# Designing a minibinder against a Rhizobium RelE/ParE toxin

The target is a RelE/ParE family toxin from a type II toxin-antitoxin system of an unclassified Rhizobium, and the sequence may be just one domain of it.

Target sequence: MAELVFTNRAKRDLRRMWQTIARHNNTAADGLYQRMMAKLQRASAYPFIGPARPEIAERARVIVEGNYIAIYEPTNTGILVVGIVDGRRDPETW

The binder is a helical miniprotein of 94 residues.

Starting design: MKKLLNLTDEQIDKKIYASMDLAKAIVKEIDDYIDEDELEELYEEFLDSLLDDVYYKKSQGELTPEEFKYMLENYSEIFIFFALQKAKEKKKKQ

Backbone model:
């Protein structure tokens, strides 16, 4: 069974992403959350679908949904999500 | 249960190049601001990464048609995302 695990930072990032969008539109926030989670669940089954981004971290891979980038690392049983960032922000802040 | 990808290396390469070439064409159609040299550099980075990952998975006897399809789709989507972000950053600084 493929595992999808989040760090404490990634859980906070996911909540912040939802809250940022929900200030304007709860339905859009729920939609973004659902699409991001669906992509992360697929990556847990197929960890190489996200391109490697070693400049972020040695084992880092990414997927995108809307303006948000989820940063994850492959594990033996799936993936570990290490962060979710607004792609419009400066990469130095990731 | 899942069947491994049964394509020759030539067929695999053709599908990878077709996918990435289409993605590059989409970026050019959407945005006039992208520097062609920067776009080509990003394209080559993503193309090389996709080739490396696909052939790594194949060499391990782990590449399925489903994973290959998802890799093509996600690498293209993410390449487009980053290419358009670079163009947006240039607009703001110009």
């Amino acid at each position: 069974m493929a595992e999808l695990v989040f760090t404490n930072r990634a859980k906070r990032d996911l909540r912040r992403m939802w809250q940022t969008i929900a200030r304007h539109n709860n339905t859009a926030a729920d939609g973004l959350y659902q699409r991001m989670m669906a992509k992360l669940q697929r990556a847990s089954a197929y960890p190489f679908i996200g391109p490697a981004r070693p400049e972020i971290a040695e084992r880092a891979r990414v997927i995108v949904e809307g303006n948000y980038i989820a940063i994850y690392e492959p594990t033996n049983t799936g993936i570990l999500v290490v962060g979710i960032v607004d792609g419009r922000r400066d990469p130095e802040t990731w | 249960m899942k069947k491994l990808l049964n394509l020759t290396d030539e067929q695999i390469d053709k599908k990878i190049y077709a996918s990435m070439d289409l993605a590059k064409a989409i970026v050019k159609e959407i945005d006039d601001y992208i520097d062609e040299d920067e776009l080509e550099e990003l394209y080559e980075e993503f193309l090389d990464s996709l080739l490396d990952d696909v052939y790594y998975k194949k060499s391990q006897g782990e590449l399925t048609p489903e994973e290959f399809k998802y890799m093509l789709e996600n690498y293209s989507e993410i390449f487009i995302f980053f290419a358009l972000q670079k163009a947006k950053e240039k607009k703001k600084k110009q």

The site spans the target's Lys39 and Arg42 on a helix, a loop from Tyr46 to Arg53, and strands carrying Arg61 to Val64 and Ile69. The binder faces it with its second and third helices. All structures and verdicts here come from computation, and no affinity is measured.

Each mutant is made from the working design, the best so far, and compared with it. Swapped residues belong to the binder, and the partners they touch belong to the target.

## The central loop and neighbouring strand

Q: Binder Tyr75 lies against Ile49, Gly50 and Pro51, while Asp48 and Lys69 have no steady partner. What comes of changing tyrosine 75 to histidine, aspartate 48 to asparagine and lysine 69 to glutamate?

A: These swaps are expected to help greatly, and all enter the working design. His75 touches only Pro51, and the other two still make no steady contact. The smaller ring may sit more easily against the loop, but the contacts do not explain the gain.

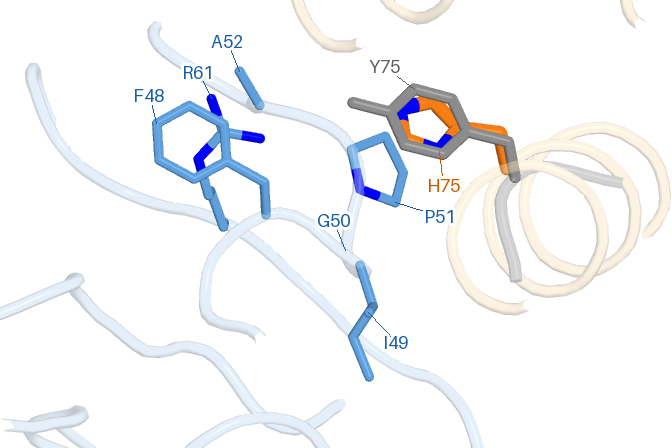
Tyrosine 75 to histidine beside Phe48 through Ala52 and Arg61, with the old side chain gray, the new one orange and target residues blue. Each close-up shows one of several predicted models, with close polar atoms joined by dashes; the discussion ignores those that don't recur across predictions.

Q: Binder Ile78 sits on Pro51, Val62, Ile63 and Val64, and Lys57 on Phe48. How does a mutant fare with isoleucine 78 to valine, lysine 57 to leucine and, away from the contacts, serine 19 to alanine and glutamine 60 to lysine?

A: The set is expected to help, so all four swaps carry forward. Val78 and Leu57 keep the same partners, while binder His75 adds a contact with Gly50 and a hydrogen bond to Phe48's backbone. Leucine may suit that aromatic ring better than lysine, and valine may let the helix settle closer.

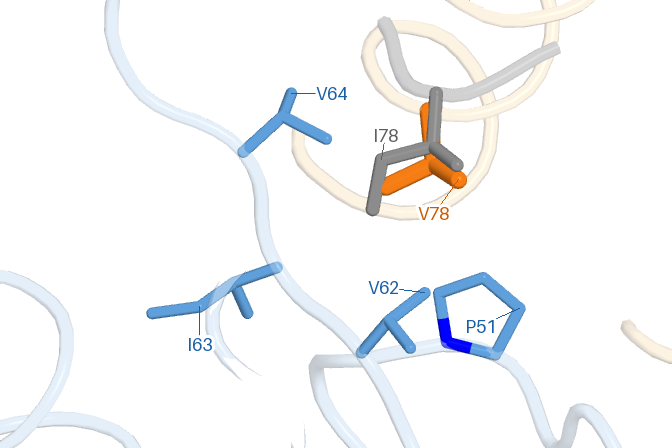
Isoleucine 78 to valine beside target Pro51, Val62, Ile63 and Val64.

Q: Binder Met71 covers Phe48 and Ile49, Phe82 meets Arg53, Ile69 and Trp94, and Lys92 grazes Arg88. What about methionine 71 to tryptophan, phenylalanine 82 to tryptophan and lysine 92 to aspartate?

A: This is expected to hurt badly. Trp71 bonds to Phe48's backbone and Trp82 reaches Ile56 and Val62, but Asp92 has no partner and binder Tyr70 leaves Tyr46. The bulky rings may disturb the fit despite touching more.

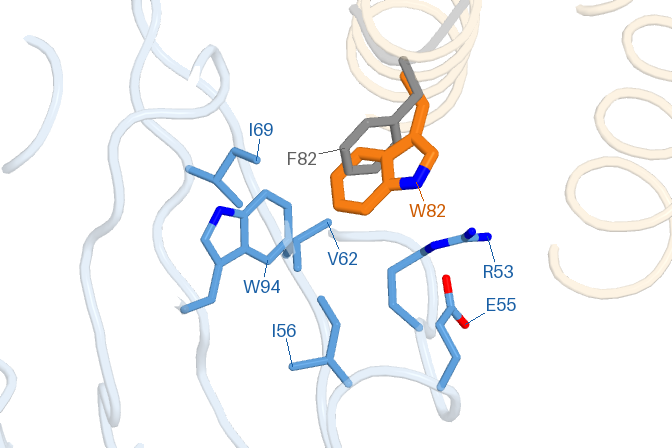
Phenylalanine 82 to tryptophan near target Arg53, Ile56, Val62, Ile69 and Trp94.

## The face around target Arg42 and Tyr46

Q: Binder Glu67 touches Tyr46 and bonds to Phe48's backbone, Tyr70 spans Arg42, Tyr46 and Ile49, Met71 covers Phe48 and Ile49, and Lys92 grazes Arg88. What follows from glutamate 67 to tyrosine, tyrosine 70 to tryptophan, methionine 71 to glycine and lysine 92 to arginine?

A: Little change is expected, and the working design stays. Tyr67 keeps the bond and spreads over Phe48 and Ile49, perhaps replacing the packing that Gly71 gives up. Trp70 retains Arg42 and Tyr46, while Arg92 finds no partner.

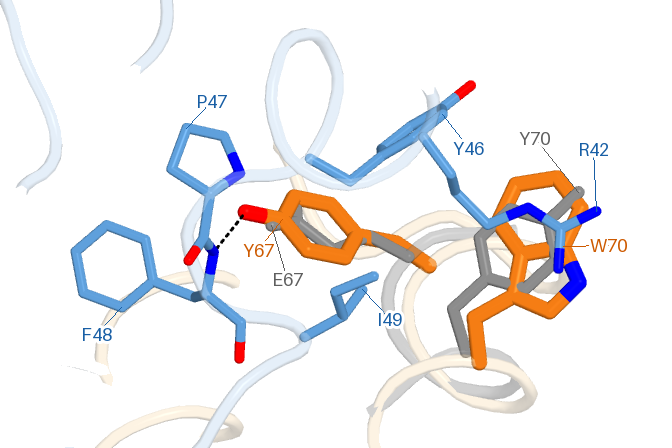
Glutamate 67 to tyrosine and tyrosine 70 to tryptophan beside target Arg42 and Tyr46 through Ile49.

Q: Binder Tyr70 spans Arg42, Tyr46 and Ile49, Asn74 touches Ile49, His75 lines the loop from Phe48 to Pro51, and Ala19 contacts nothing on the target. What of tyrosine 70 to phenylalanine, asparagine 74 to aspartate, histidine 75 to tyrosine and alanine 19 to serine?

A: Together they are expected to hurt. Phe70 keeps its partners, Asp74 forms a salt bridge with Arg42, and Tyr75 adds a hydrogen bond to Arg61. However, binder Val78 loses Val62, so the new polar contacts may cost some packing.

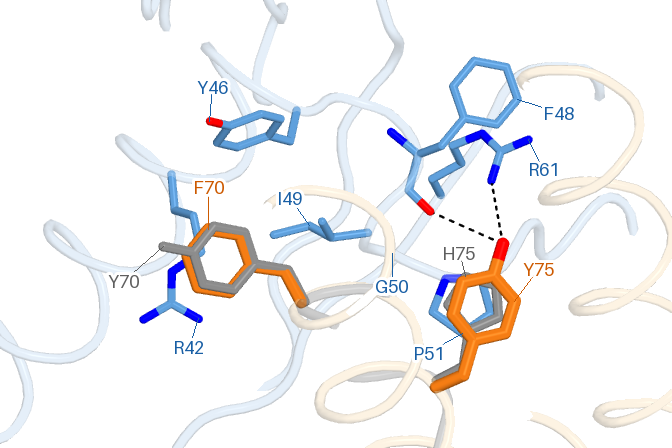
Histidine 75 to tyrosine and tyrosine 70 to phenylalanine near target Arg42, Tyr46, Phe48 through Pro51 and Arg61.

## Target Lys39 and the rim of the site

Q: Binder Phe46 rests on Pro51 and Arg53, Glu77 pairs with Lys39 and touches Val64, and Gln85 bonds to Gly87's backbone. What happens with phenylalanine 46 to histidine, glutamate 77 to leucine and glutamine 85 to valine?

A: The swaps are expected to hurt. His46 bonds to Arg53 but leaves Pro51, Leu77 and Val85 only brush their partners, and binder Glu45 loses its salt bridge to Arg53. The nonpolar replacements probably gain too little packing to repay the lost polar bonds.

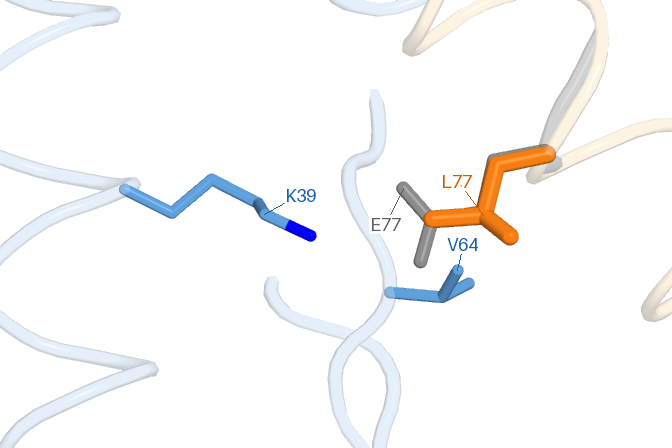
Glutamate 77 to leucine beside target Lys39 and Val64.

Q: Binder Glu67 holds Tyr46 and Phe48's backbone, Met71 covers Phe48 and Ile49, and Glu77 meets Lys39 and Val64. How do glutamate 67 to threonine, methionine 71 to tyrosine and glutamate 77 to tryptophan fare?

A: Expect them to hurt considerably. The backbone bond and the Lys39 salt bridge both disappear. Tyr71 reaches Tyr46, but binder Glu66 and Tyr70 lose it and Leu57 leaves Phe48, suggesting that the new ring crowds its neighbours.

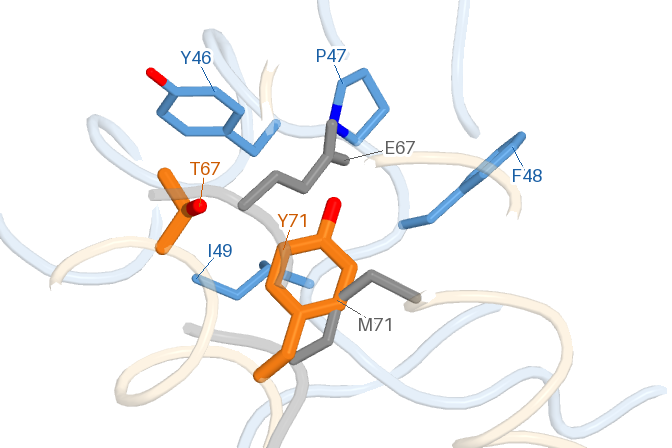
Methionine 71 to tyrosine and glutamate 67 to threonine beside target Tyr46 through Ile49.

Q: Binder Glu45 pairs with Arg53, Leu57 touches Phe48, and Tyr70 spans Arg42, Tyr46 and Ile49. What results from glutamate 45 to glycine, leucine 57 to serine and tyrosine 70 to arginine?

A: This mutant is expected to hurt predicted binding severely. Gly45 and Ser57 lose their contacts, and Arg70 leaves Tyr46 while placing a positive charge near Arg42. Repulsion probably compounds the losses.

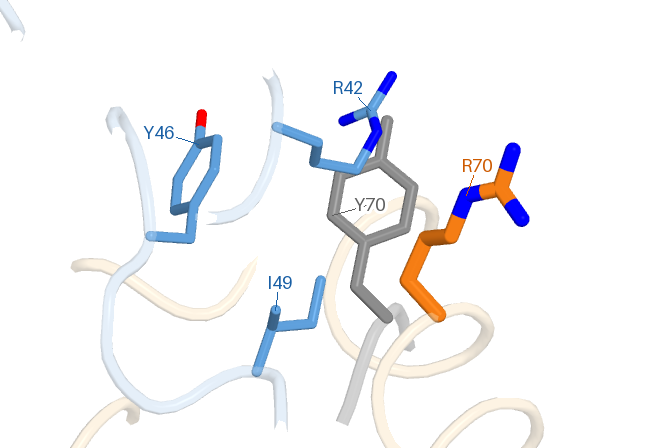
Tyrosine 70 to arginine near target Arg42, Tyr46 and Ile49.

## The middle of the binder's third helix

Q: Binder Tyr70 spans Arg42, Tyr46 and Ile49, Met71 covers Phe48 and Ile49, and Val78 sits between Pro51 and the strand. What about tyrosine 70 to phenylalanine, methionine 71 to glutamate and valine 78 to methionine?

A: They are expected to hurt greatly, and the binder cannot be placed reliably. With no contacts to read, one can only suspect the charge against a hydrophobic loop, or the longer side chain at 78.

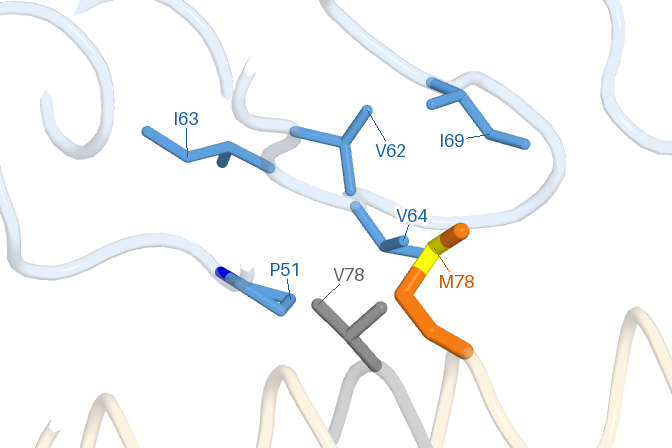
Valine 78 to methionine with target Pro51, Val62 through Val64 and Ile69.

Q: Binder Tyr70 spans Arg42, Tyr46 and Ile49, Asn74 touches Ile49, His75 lines the loop, and Lys88 has no partner. What comes of tyrosine 70 to glycine, asparagine 74 to phenylalanine, histidine 75 to tyrosine and lysine 88 to leucine?

A: The net effect is expected to be about neutral, so nothing is kept. Gly70 makes little contact, but Phe74 reaches Lys39, Arg42, Ile49 and Ile63, Tyr75 bonds to Arg61, and binder Glu73 pairs with Arg42. These gains may offset the missing ring.

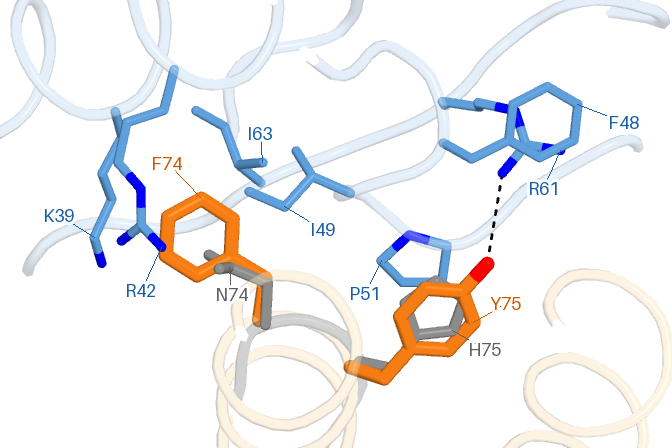
Histidine 75 to tyrosine and asparagine 74 to phenylalanine near target Lys39, Arg42, Ile49, Pro51, Arg61 and Ile63.

Q: Binder Asp53 meets Phe48 and pairs with Arg61, His75 and Gln85 bond to the backbone at Phe48 and Gly87 respectively, and Glu89 grazes Pro91. What of aspartate 53 to glycine, histidine 75 to phenylalanine, glutamine 85 to leucine and glutamate 89 to lysine?

A: This combination is expected to hurt. Phe75 and Leu85 still pack, but their side chains cannot hydrogen bond. Gly53 drops the salt bridge, and Lys89 brushes Arg89 and Pro91. The lost polar contacts are the likely cost.

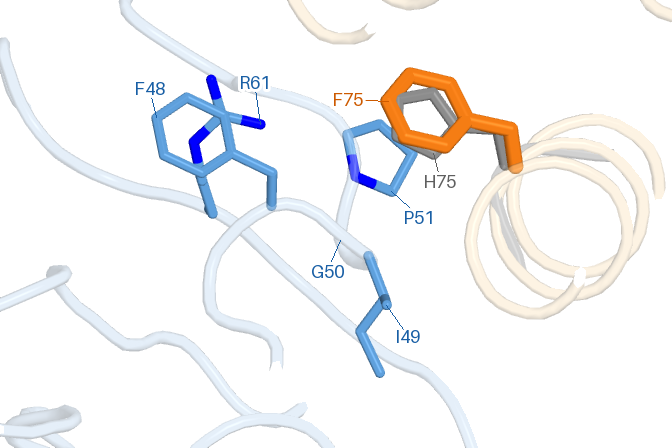
Histidine 75 to phenylalanine beside target Phe48 through Pro51 and Arg61.

Q: Binder Phe46 rests on Pro51 and Arg53, Glu67 holds Tyr46 and Phe48's backbone, Val78 sits between Pro51 and the strand, and Lys92 grazes Arg88. What follows from phenylalanine 46 to methionine, glutamate 67 to asparagine, valine 78 to glutamate and lysine 92 to arginine?

A: The swaps are expected to hurt substantially. Met46 leaves Arg53 and Asn67 loses the backbone bond. Glu78 bonds to Val64's backbone, but that probably cannot repay putting a charge among hydrophobic side chains.

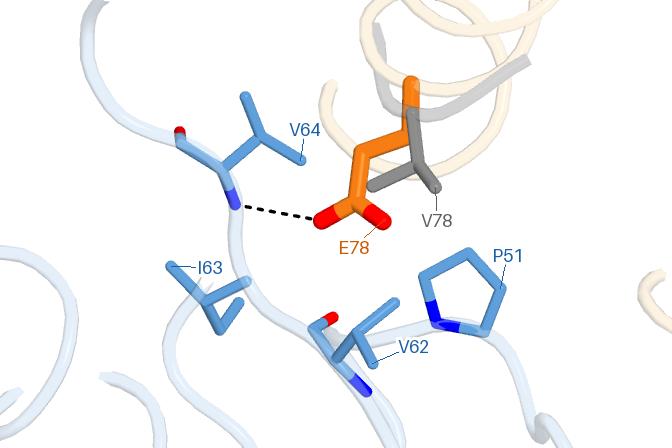
Valine 78 to glutamate beside target Pro51, Val62, Ile63 and Val64.

## The target's arginines and the surface around Val64

Q: Binder Asp53 pairs with Arg61, Asn74 touches Ile49, Glu77 pairs with Lys39, and Phe81 covers Val64, Asn67, Ile69 and Gly87. How do aspartate 53 to asparagine, asparagine 74 to aspartate, glutamate 77 to aspartate and phenylalanine 81 to isoleucine fare?

A: They are expected to hurt badly, leaving no trustworthy model of the complex. Neutralizing one acid, shortening another and removing a ring could weaken several anchors at once, though no contacts can confirm this.

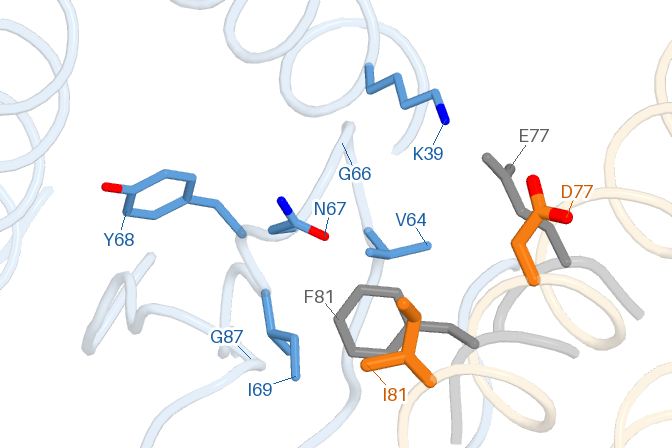
Phenylalanine 81 to isoleucine and glutamate 77 to aspartate with target Lys39, Val64, Asn67, Ile69 and Gly87.

Q: Binder Glu45 pairs with Arg53 close to Glu55, while Tyr56 and Leu57 touch Phe48. What about glutamate 45 to aspartate, tyrosine 56 to arginine and leucine 57 to phenylalanine?

A: These are expected to hurt. Asp45 keeps the salt bridge and Phe57 keeps Phe48, but Arg56 leaves that ring and approaches Arg61. Binder Asp53 also loses Phe48. Like charges and thinner packing may both contribute.

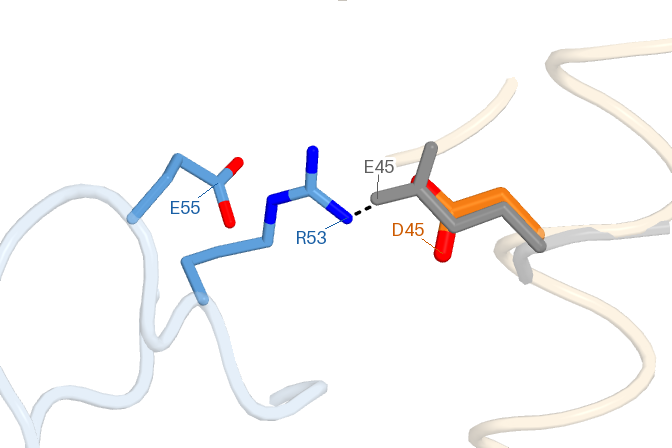
Glutamate 45 to aspartate beside target Arg53 and Glu55.

Q: Binder Glu45 pairs with Arg53 and Glu77 with Lys39, Leu57 touches Phe48, and Phe82 meets Arg53, Ile69 and Trp94. What happens with glutamate 45 to glycine, leucine 57 to glutamate, glutamate 77 to isoleucine and phenylalanine 82 to tyrosine?

A: Expect this to hurt a great deal. Glu57 stays on Phe48, but Tyr82 loses Ile69 and both salt bridges vanish, which plausibly loosens both sides of the interface.

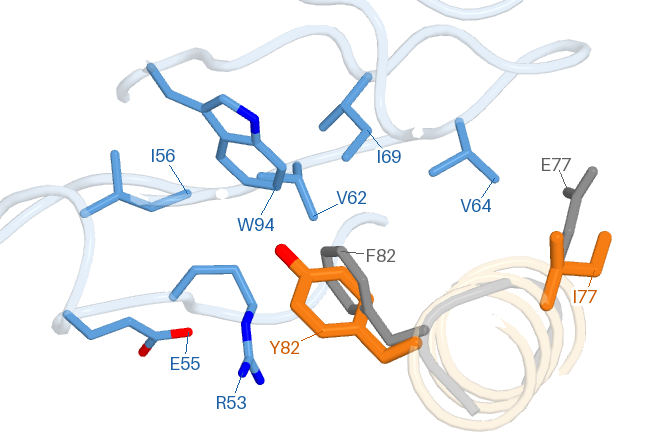
Phenylalanine 82 to tyrosine and glutamate 77 to isoleucine near target Arg53, Val64, Ile69 and Trp94.

Q: Binder Phe46 rests on Pro51 and Arg53, Glu67 holds Tyr46 and Phe48's backbone, Phe81 covers Val64, Asn67, Ile69 and Gly87, and Glu89 grazes Pro91. What results from phenylalanine 46, glutamate 67 and phenylalanine 81 each to isoleucine, plus glutamate 89 to aspartate?

A: The changes are expected to hurt. Ile46 keeps only Pro51, Ile67 only Tyr46, and Ile81 only Val64 and Ile69, while Asp89 nears the like-charged Asp90. Isoleucine apparently lacks the reach of the residues it replaces.

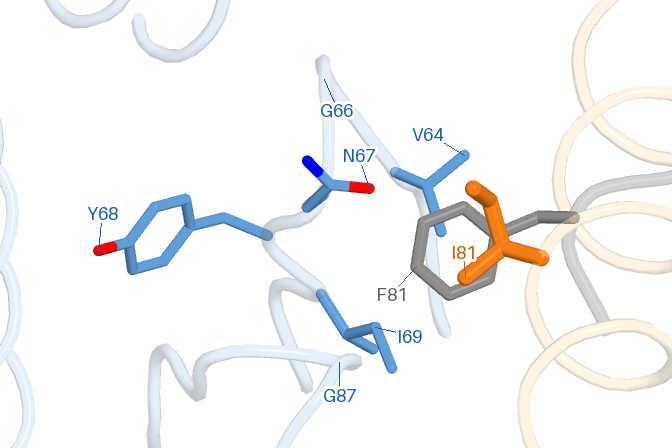
Phenylalanine 81 to isoleucine beside target Val64, Gly66 through Ile69 and Gly87.

Q: Binder Glu45 pairs with Arg53 and Asp53 with Arg61, while Phe81 covers Val64, Asn67, Ile69 and Gly87. What of glutamate 45 to aspartate, aspartate 53 to glutamate and phenylalanine 81 to aspartate?

A: This trio is expected to hurt sharply. Both salt bridges survive, but Glu53 leaves Phe48, Asp81 retains only Val64, and binder Phe82 loses Ile69. A small acid on this hydrophobic surface is the likeliest problem.

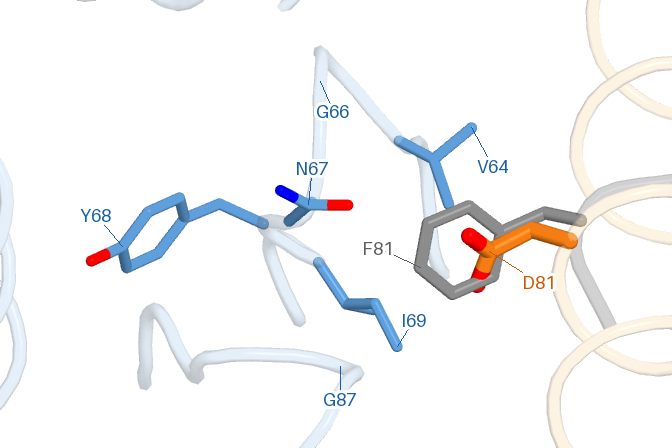
Phenylalanine 81 to aspartate beside target Val64, Gly66 through Ile69 and Gly87.

Q: Binder Met71 covers Phe48 and Ile49, Glu77 pairs with Lys39, Phe82 meets Arg53, Ile69 and Trp94, and Glu89 grazes Pro91. What comes of methionine 71 to phenylalanine, glutamate 77 to lysine, phenylalanine 82 to tryptophan and glutamate 89 to isoleucine?

A: Collectively they are expected to hurt. Phe71 keeps its partners, Trp82 adds Ile56 and Val62, and Ile89 touches Asp90, but Lys77 has no steady contact. Reversing the charge facing Lys39 may outweigh the added packing.

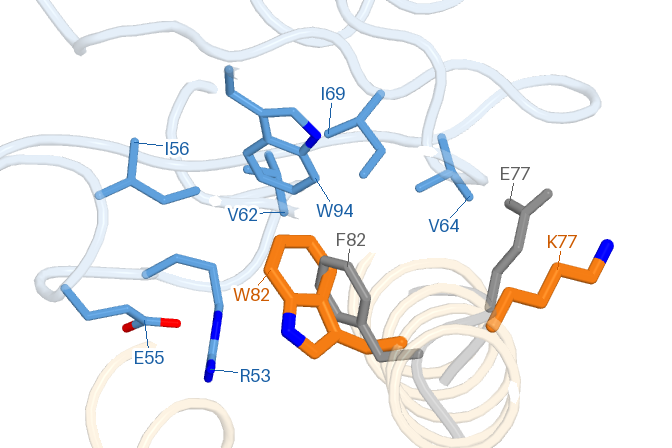
Phenylalanine 82 to tryptophan and glutamate 77 to lysine near target Arg53, Ile56, Val62, Val64, Ile69 and Trp94.

Q: Binder Phe46 rests on Pro51 and Arg53, Asn74 touches Ile49, and His75 lines the loop. How do phenylalanine 46 to valine, asparagine 74 to histidine and histidine 75 to arginine fare?

A: They are expected to hurt heavily. His74 adds Lys39 and Ile63, and Arg75 bonds along the backbone from Phe48 to Gly50. Yet Arg75 also sits near Arg61 and Val46 loses contact, so repulsion and lost packing probably dominate.

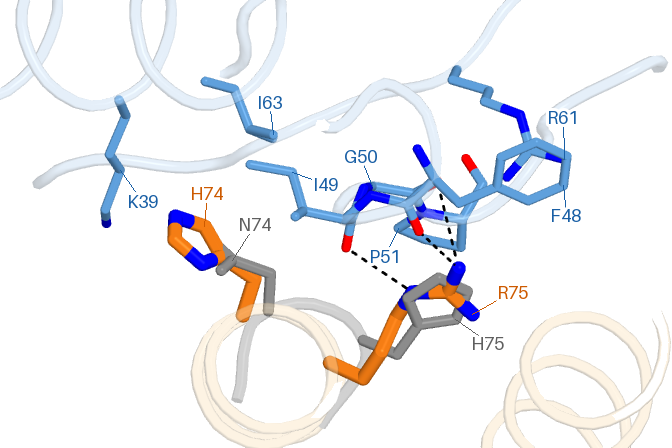
Histidine 75 to arginine and asparagine 74 to histidine near target Lys39, Phe48 through Pro51, Arg61 and Ile63.

## The whole interface

The best design is the second mutant, which differs from the start at Ala19, Asn48, Leu57, Lys60, Glu69, His75 and Val78. Its predicted binding is far better, and its interface is modelled with confidence.

Final design: MKKLLNLTDEQIDKKIYAAMDLAKAIVKEIDDYIDEDELEELYEEFLNSLLDDVYYLKSKGELTPEEFEYMLENHSEVFIFFALQKAKEKKKKQ

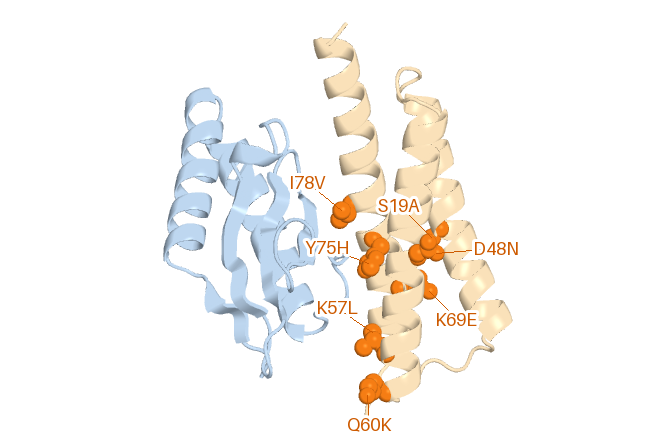
The final complex, with the target pale blue, the binder pale orange and side chains that differ from the start as orange spheres.

Because swaps always come in groups, no single residue's contribution is isolated. Still, the predictions favor a hydrophobic centre on the binder: compact Val78 against the target's Pro51 and strand, and phenylalanines at 46, 81 and 82 against Pro51, Val64, Ile69 and Trp94. Binder Tyr56, Leu57, Tyr70 and Met71 cover the loop from Tyr46 to Ile49, although packing at 70 or 71 seems dispensable when a nearby ring takes over.

Around this centre, the predictions favor binder His75 and Glu67 bonding to the target's Phe48 backbone, Gln85 bonding to Gly87, and acids at 45, 53 and 77 facing Arg53, Arg61 and Lys39 respectively. They disfavor designs that lose those salt bridges, put positive charges near the target's Arg42 or Arg61, place acids at binder 71, 78 or 81, or bring extra bulk to 71 or 82.